Substitutions in a nanobody directed at a Pseudomonadaceae SRPBCC domain-containing protein

Target, an SRPBCC domain-containing protein (possibly one domain of it): MGMKKPHLEIEKAAVDGDKFEGLVLYELVAMPKTFKWWVPENKDEYRTALGNPPVFSCAPQYCTLTLDLGNGWEARATFNEVALSDWRSFFVRFKASTREIMEKYYGI

Starting nanobody, numbered sequentially along the chain: QVQLQESGGGLVQPGGSLRLSCAASGSLRNIYLMGWYRQTPGNQRELVATIVNDIYIFYADSLKGRFTISRENAENTVYLQMNSLKPEDTAIYYCKYSIKTRGLRFRDYWGQGTQVTVSS

In silico complex, binder last:
């Protein structure tokens, strides 16, 4: 009975939540270490074009970042979790590259 | 001459799923852009999703995460996984490859189209 609702709950991880400097780990209460959400501790420091903080969503084998571009489009990257050791640089480069690519090849 | 051919279209009920594939009839090298477009009667083809330089993936926000574009690593085949289909997704779906040629030019190849119909 209670397992149905707790398995959908997400909360701050009790262990290893500070593995990547500047990120906070969230996990499913019922199934920790299965799906992870890494979120910037300071959400105001890095924002997408629509003002959203990045969320690095990780499954057991890979992570995904979805980035709104503010023009009716979104970009998506797949990466290995270890890349989060340098997530600030990754985010900045990805944001800049995706904006340049859409403008250059699609005029968007 | 190289031709692209889509497959995987058909009739499906709302909420259903389809997986489109795009295959080339010949060998293509230096593919820089791989995209899916759709077209309804009386309208221009609109871009739905694209892979650029085999690295960057883009989607129209209107898809609300329902579609996923992907490719086979060893093949020049692109896919469009379409989930939670709605009647407004009814269209002819086309794949397009853009091949980078000398002089920073591109050569475009279009598929012949596959019909997707979402109707109860």
């Amino acid at each position: 009975m209670g397992m149905k609702k707790p398995h959908l709950e997400i909360e701050k991880a009790a262990v290893d939540g500070d593995k990547f400097e500047g990120l906070v780990l969230y996990e499913l209460v019922a199934m920790p270490k299965t799906f992870k959400w890494w979120v910037p501790e300071n959400k105001d420091e890095y924002r997408t074009a629509l003002g959203n903080p990045p969320v690095f969503s990780c499954a057991p084998q890979y992570c995904t970042l979805t980035l709104d571009l503010g023009n009716g489009w979104e970009a998506r990257a797949t990466f290995n979790e270890v890349a989060l050791s340098d997530w600030r640089s990754f985010f900045v480069r990805f944001k800049a590259s995706t904006r340049e690519i859409m403008e250059k090849y699609y005029g968007i | 001459q190289v031709q692209l051919q889509e497959s995987g279209g058909g009739l499906v009920q709302p909420g259903g799923s389809l997986r489109l594939s795009c295959a080339a009839s010949g060998s293509l090298r230096n593919i820089y852009l791989m995209g899916w477009y759709r077209q309804t009667p009386g309208n221009q083809r609109e871009l739905v999703a694209t892979i650029v330089n085999d690295i960057y993936i883009f989607y129209a926000d209107s898809l609300k995460g329902r579609f996923t574009i992907s490719r086979e690593n060893a093949e020049n085949t692109v896919y469009l996984q379409m989930n939670s289909l709605k009647p407004e997704d009814t269209a002819i779906y086309y794949c397009k490859y853009s091949i980078k040629t000398r002089g920073l030019r591109f050569r475009d190849y279009w598929g012949q189209g596959t019909q997707v119909t979402v109707s109860s």

All structures and binding outcomes here were computed predictions, and none was measured.

Round 1. I57L and Y59L were made together in the binder's CDR2. Both old residues formed backbone hydrogen bonds with a target strand, I57 to R76 and Y59 to E74, and Y59 also lay against both partners. The variant ranked better and became the parent. The backbone bonds survived, and although L59 lost the side-chain packing, binder K64 gained a salt bridge to target E74. The smaller residue may have made room for it, but this round could not separate the two substitutions.

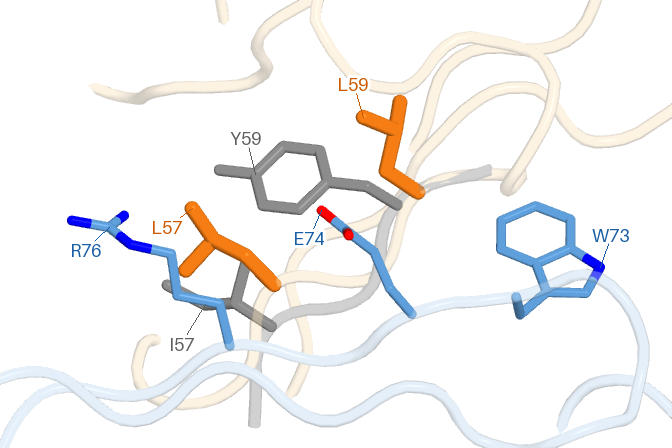
I57L and Y59L beside target W73, E74 and R76, with old side chains in gray, new ones in orange and target residues in blue. Only one of the repeated predictions is pictured each time, with dashes for its possible hydrogen bonds; a bond that most other predictions lack is treated as absent in the text.

Round 2. T50F replaced a CDR2 threonine that touched target Y106 and hydrogen-bonded to it. Predicted affinity decreased sharply, and the parent was kept. The ring reached target W73, I101, M102 and Y105, but both it and binder L47 lost contact with Y106. The added hydrophobic surface apparently could not make up for a well-placed hydroxyl.

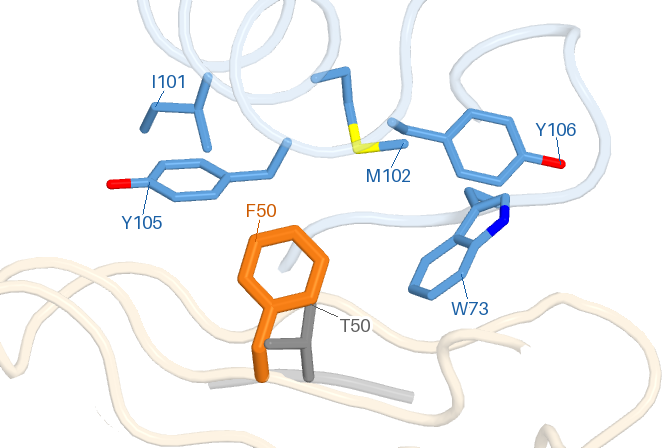
T50F with target W73, I101, M102, Y105 and Y106.

Round 3. F58Y added a hydroxyl to a CDR2 ring nestled among target L69, W73, A75, T98, I101 and M102. By the model, the variant was much less likely to bind, and it was dropped. It had no reliable placement on the target. This largely nonpolar pocket probably offered neither room nor a partner for the hydroxyl.

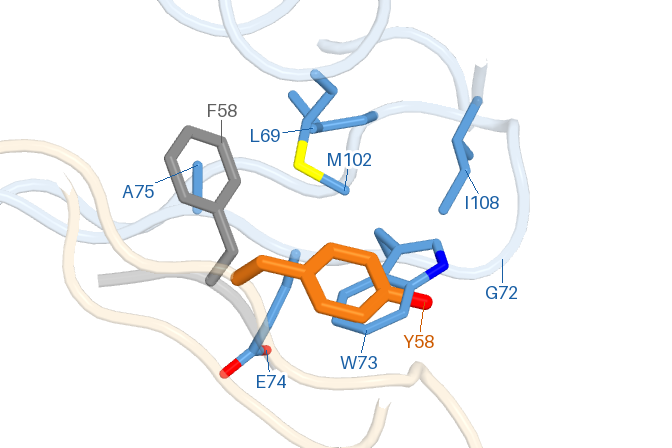
F58Y, overlaid on the parent's pose, near target L69, W73, A75 and M102.

Round 4. F58W enlarged the same pocket-filling ring, while L59I altered the neighbor whose backbone bonded to target E74. The pair scored far below the parent and was discarded. The model could not settle on a complex. Tryptophan may have overfilled the pocket, although a contribution from the branched isoleucine could not be excluded.

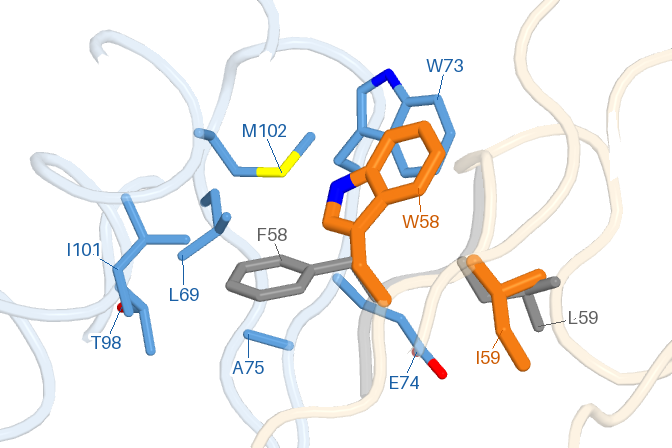
F58W and L59I, overlaid on the parent's pose, near target L69, W73, E74 and M102.

Round 5. Y56R exchanged a CDR2 tyrosine that rested on target A77, F94, T98 and I101. The result was greatly inferior by the score, so the parent stood. No dependable pose emerged. A flexible, charged side chain was presumably a poor replacement for a flat ring on this mostly hydrophobic patch.

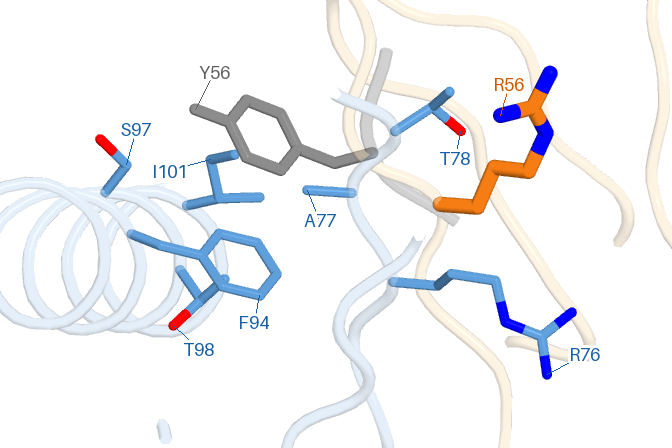
Y56R near target A77, F94, T98 and I101.

Round 6. Y32F, at a CDR1 residue lying against target Y105, was combined with F58Y in the nonpolar pocket. This variant ranked far worse and was set aside. Its position on the target was uncertain. Since F58Y alone had done the same, the round revealed little about Y32F.

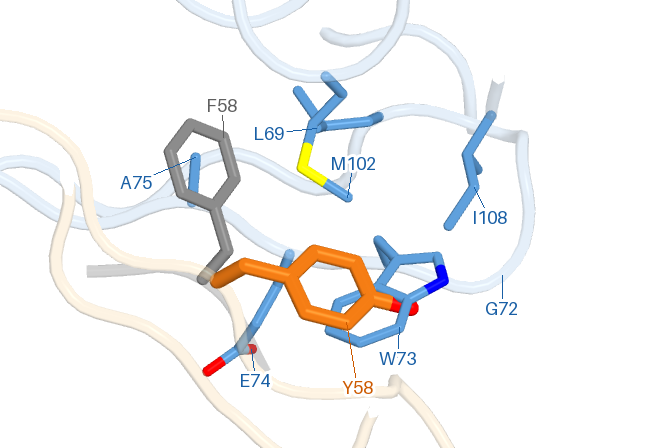
F58Y, overlaid on the parent's pose, among target L69, W73, A75 and M102.

Round 7. L59Y restored the original tyrosine at the backbone link to target E74, and F106S removed a CDR3 ring that touched target Y105. Predicted affinity decreased steeply, leaving the parent in place. With no trustworthy structure to inspect, the loss could not be assigned to either substitution.

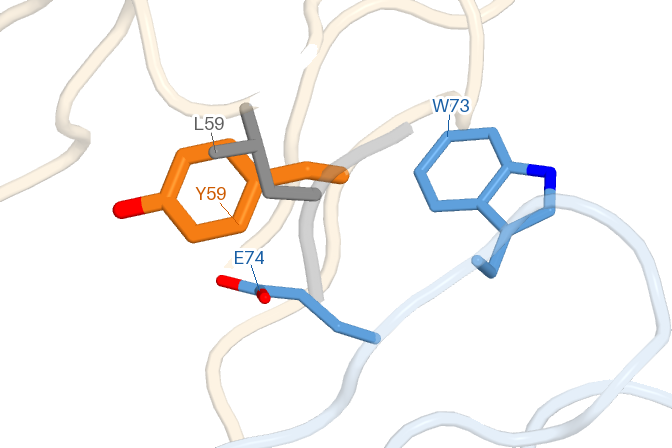
L59Y, overlaid on the parent's pose, beside target W73 and E74.

Round 8. Y56E put an acidic residue in place of the ring covering target A77, F94, T98 and I101. The variant scored far below the parent and was not kept. It too lacked a convincing pose. Both charges had now fared badly here, suggesting that the patch needed nonpolar coverage.

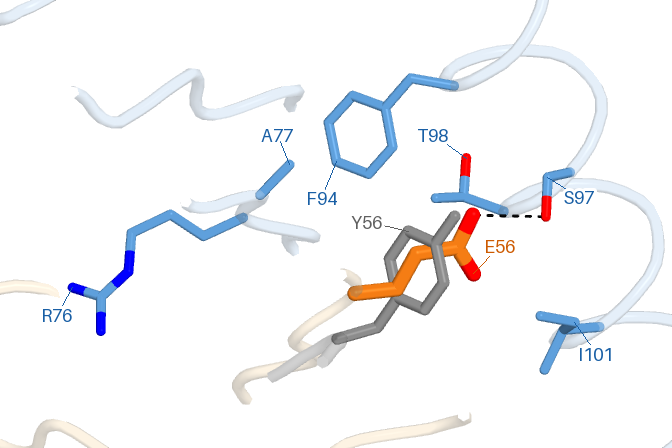
Y56E near target A77, F94, T98 and I101.

Round 9. Y32F and T50A each removed a binder hydroxyl. Y32 had rested on target Y105, and T50 had hydrogen-bonded to target Y106. The model judged the pair much less likely to bind, and the parent remained. No well-defined complex was found. Loss of the T50 bond was a plausible cause, as in round 2, but was not isolated.

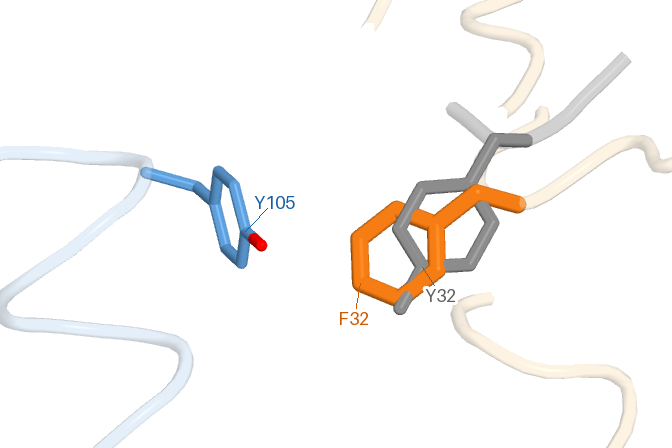
Y32F beside target Y105.

Round 10. L59Y was made alone, at the leucine whose backbone bonded to target E74. It ranked far worse and was rejected. The backbone bond persisted and the tyrosine touched target R76, but binder K64 lost its salt bridge to E74. Leucine was therefore preferred in this background, perhaps because the bulky ring interfered with that charge pair.

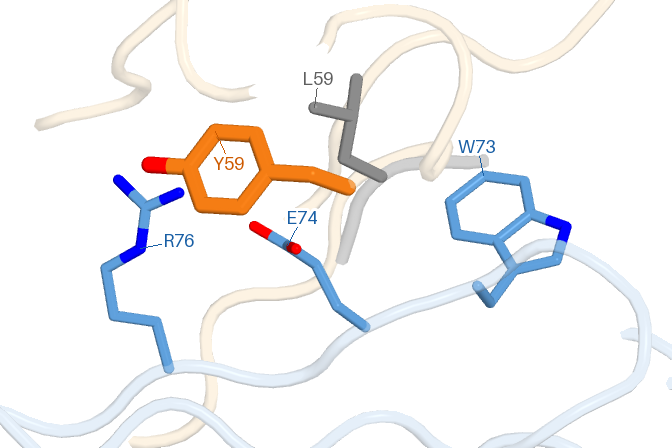
L59Y with target W73, E74 and R76.

Round 11. I55F changed a CDR2 residue that only grazed target R76, A77 and T78. Predicted affinity increased, and the variant became the parent. The phenylalanine settled against target A77 and F94, while binder Y56 traded its contact with A77 for one with S97. The longer aromatic side chain seemed to reach hydrophobic surface that isoleucine had left uncovered.

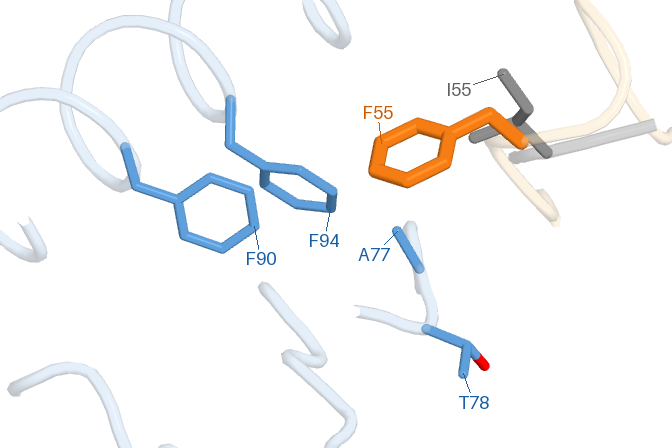
I55F with target A77, T78, F90 and F94.

Round 12. Y56R was tried on the new parent, where the tyrosine lay along target F94, S97, T98 and I101 and hydrogen-bonded to S97. It scored far below that parent and was dropped. Again the model found no secure pose. The neighboring F55 apparently could not compensate for losing this ring.

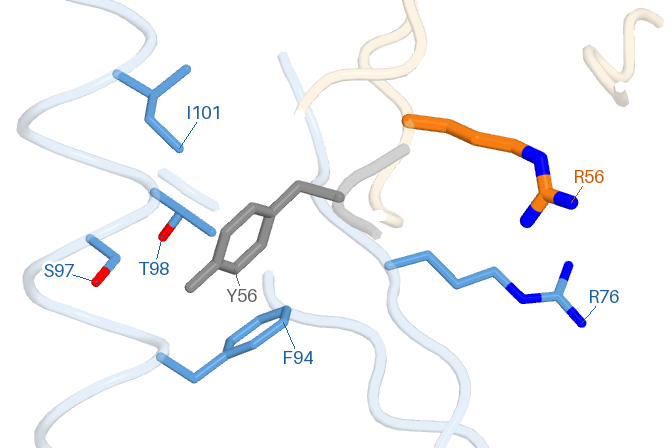
Y56R, overlaid on the parent's pose, near target F94, S97, T98 and I101.

Round 13. L33A shortened a CDR1 residue that had only marginal contact with target Y105 and Y106. The variant was superior by the score and was adopted as the parent. Alanine itself scarcely reached Y106, but binder V52 now packed against that residue, and binder S98 in CDR3 formed a hydrogen bond to target Y105. The benefit was probably indirect, with less bulk letting nearby residues fit more closely.

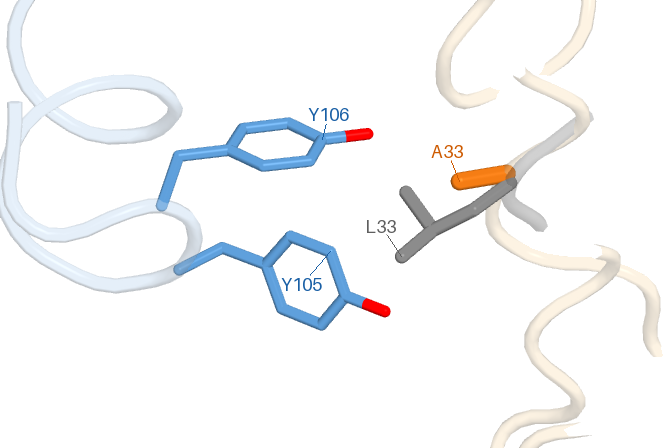
L33A near target Y105 and Y106.

Round 14. T50V replaced the threonine bonded to target Y106, and F55W enlarged the ring that now lay on target A77, F90 and F94. Together they ranked far worse, and the parent was retained. Valine still touched Y106 but could not hydrogen-bond to it, while tryptophan merely brushed target R76, A77 and T78. Either loss could have accounted for the decline.

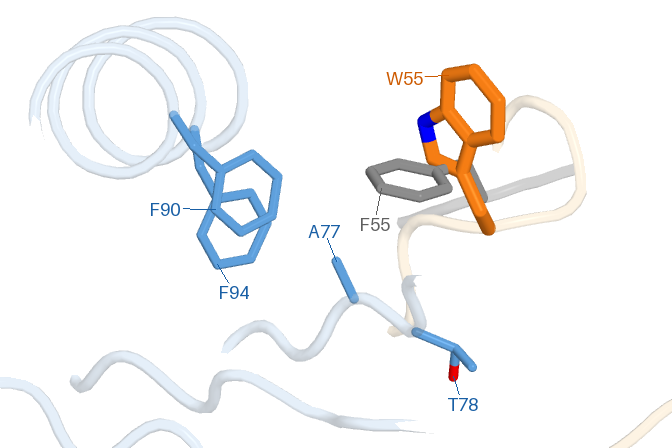
F55W with target A77, T78, F90 and F94.

Round 15. Y32F was made alone, at the CDR1 ring resting on target Y105. The variant scored about level with the parent, which was kept. Phenylalanine preserved the contact, so the hydroxyl appeared dispensable. This pointed toward T50A as the cause of the loss in round 9, although the parent had changed since then.

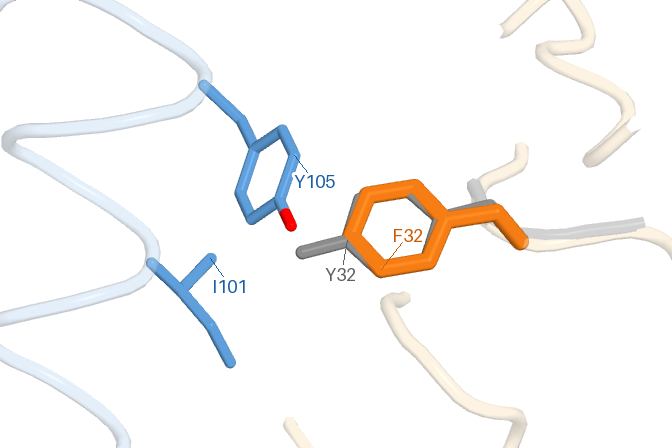
Y32F with target I101 and Y105.

Round 16. F106G removed the binder's CDR3 ring from its contact with target Y105. Predicted affinity was essentially unchanged, and the substitution was not carried forward. Glycine made no consistent contact, but binder R105 now lay against target Y105. The neighbor may have compensated, or the ring may have contributed little.

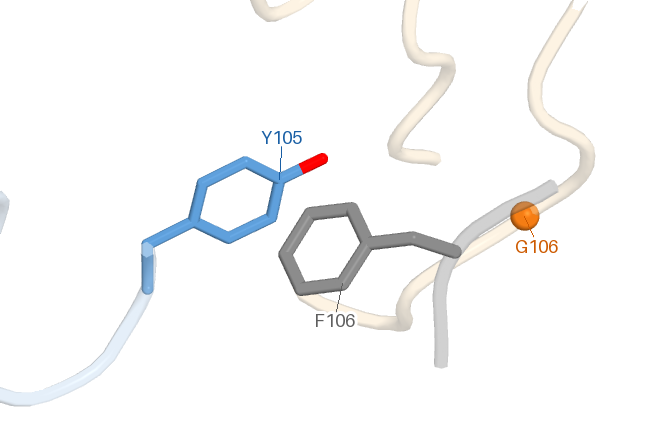
Binder F106G near target Y105.

Round 17. L59T placed a small polar residue at the backbone link to target E74, and F106Y added a hydroxyl to the ring touching target Y105. The pair ranked about the same, so the parent stayed. Both contacts were preserved. Position 59 seemed to accept a compact side chain other than leucine, consistent with its working mainly through the backbone.

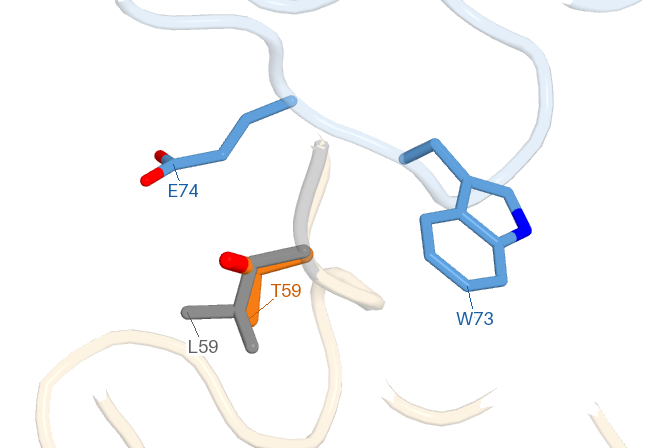
L59T beside target W73 and E74.

The best design was the parent from round 13, carrying L33A, I55F, I57L and Y59L. It ranked far better than the starting nanobody, and its interface was predicted with confidence.

Final sequence: QVQLQESGGGLVQPGGSLRLSCAASGSLRNIYAMGWYRQTPGNQRELVATIVNDFYLFLADSLKGRFTISRENAENTVYLQMNSLKPEDTAIYYCKYSIKTRGLRFRDYWGQGTQVTVSS

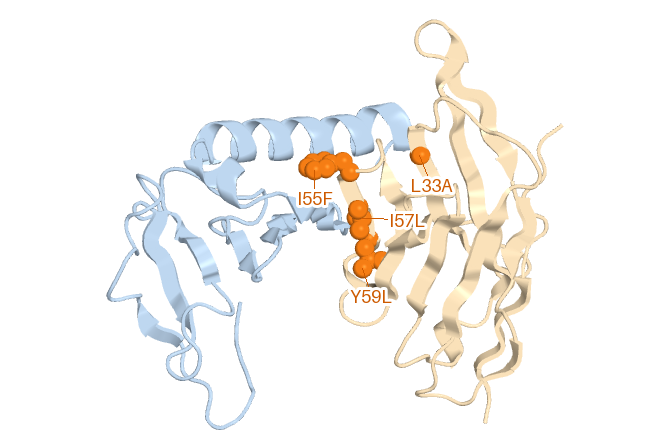
The final complex, with the target in pale blue, the binder in pale orange and side chains differing from the start as orange spheres.

The predictions favored an interface carried by CDR2 and the adjoining framework. Binder L57, L59 and D61 formed backbone bonds with target R76, E74 and G72. Leucine was preferred to tyrosine at position 59, and threonine appeared tolerable.

Next to this strand, the target's hydrophobic surface favored rings of the proper size: binder F58 in the pocket around target L69, W73 and M102, binder Y56 along the helix from target F94 to I101, and binder F55 against target A77, F90 and F94. Binder T50 supplied a hydroxyl to target Y106, and every variant lacking it ranked far worse. Near target Y105, alanine was favored over leucine at binder position 33, position 32 accepted tyrosine or phenylalanine, and position 106 needed no ring.

The predictions argued against a charge at binder position 56, a hydroxyl on the ring at 58, tyrosine at 59 and replacement of T50. Tryptophan at 55 or 58 was also suspect, though each was tried only alongside another substitution.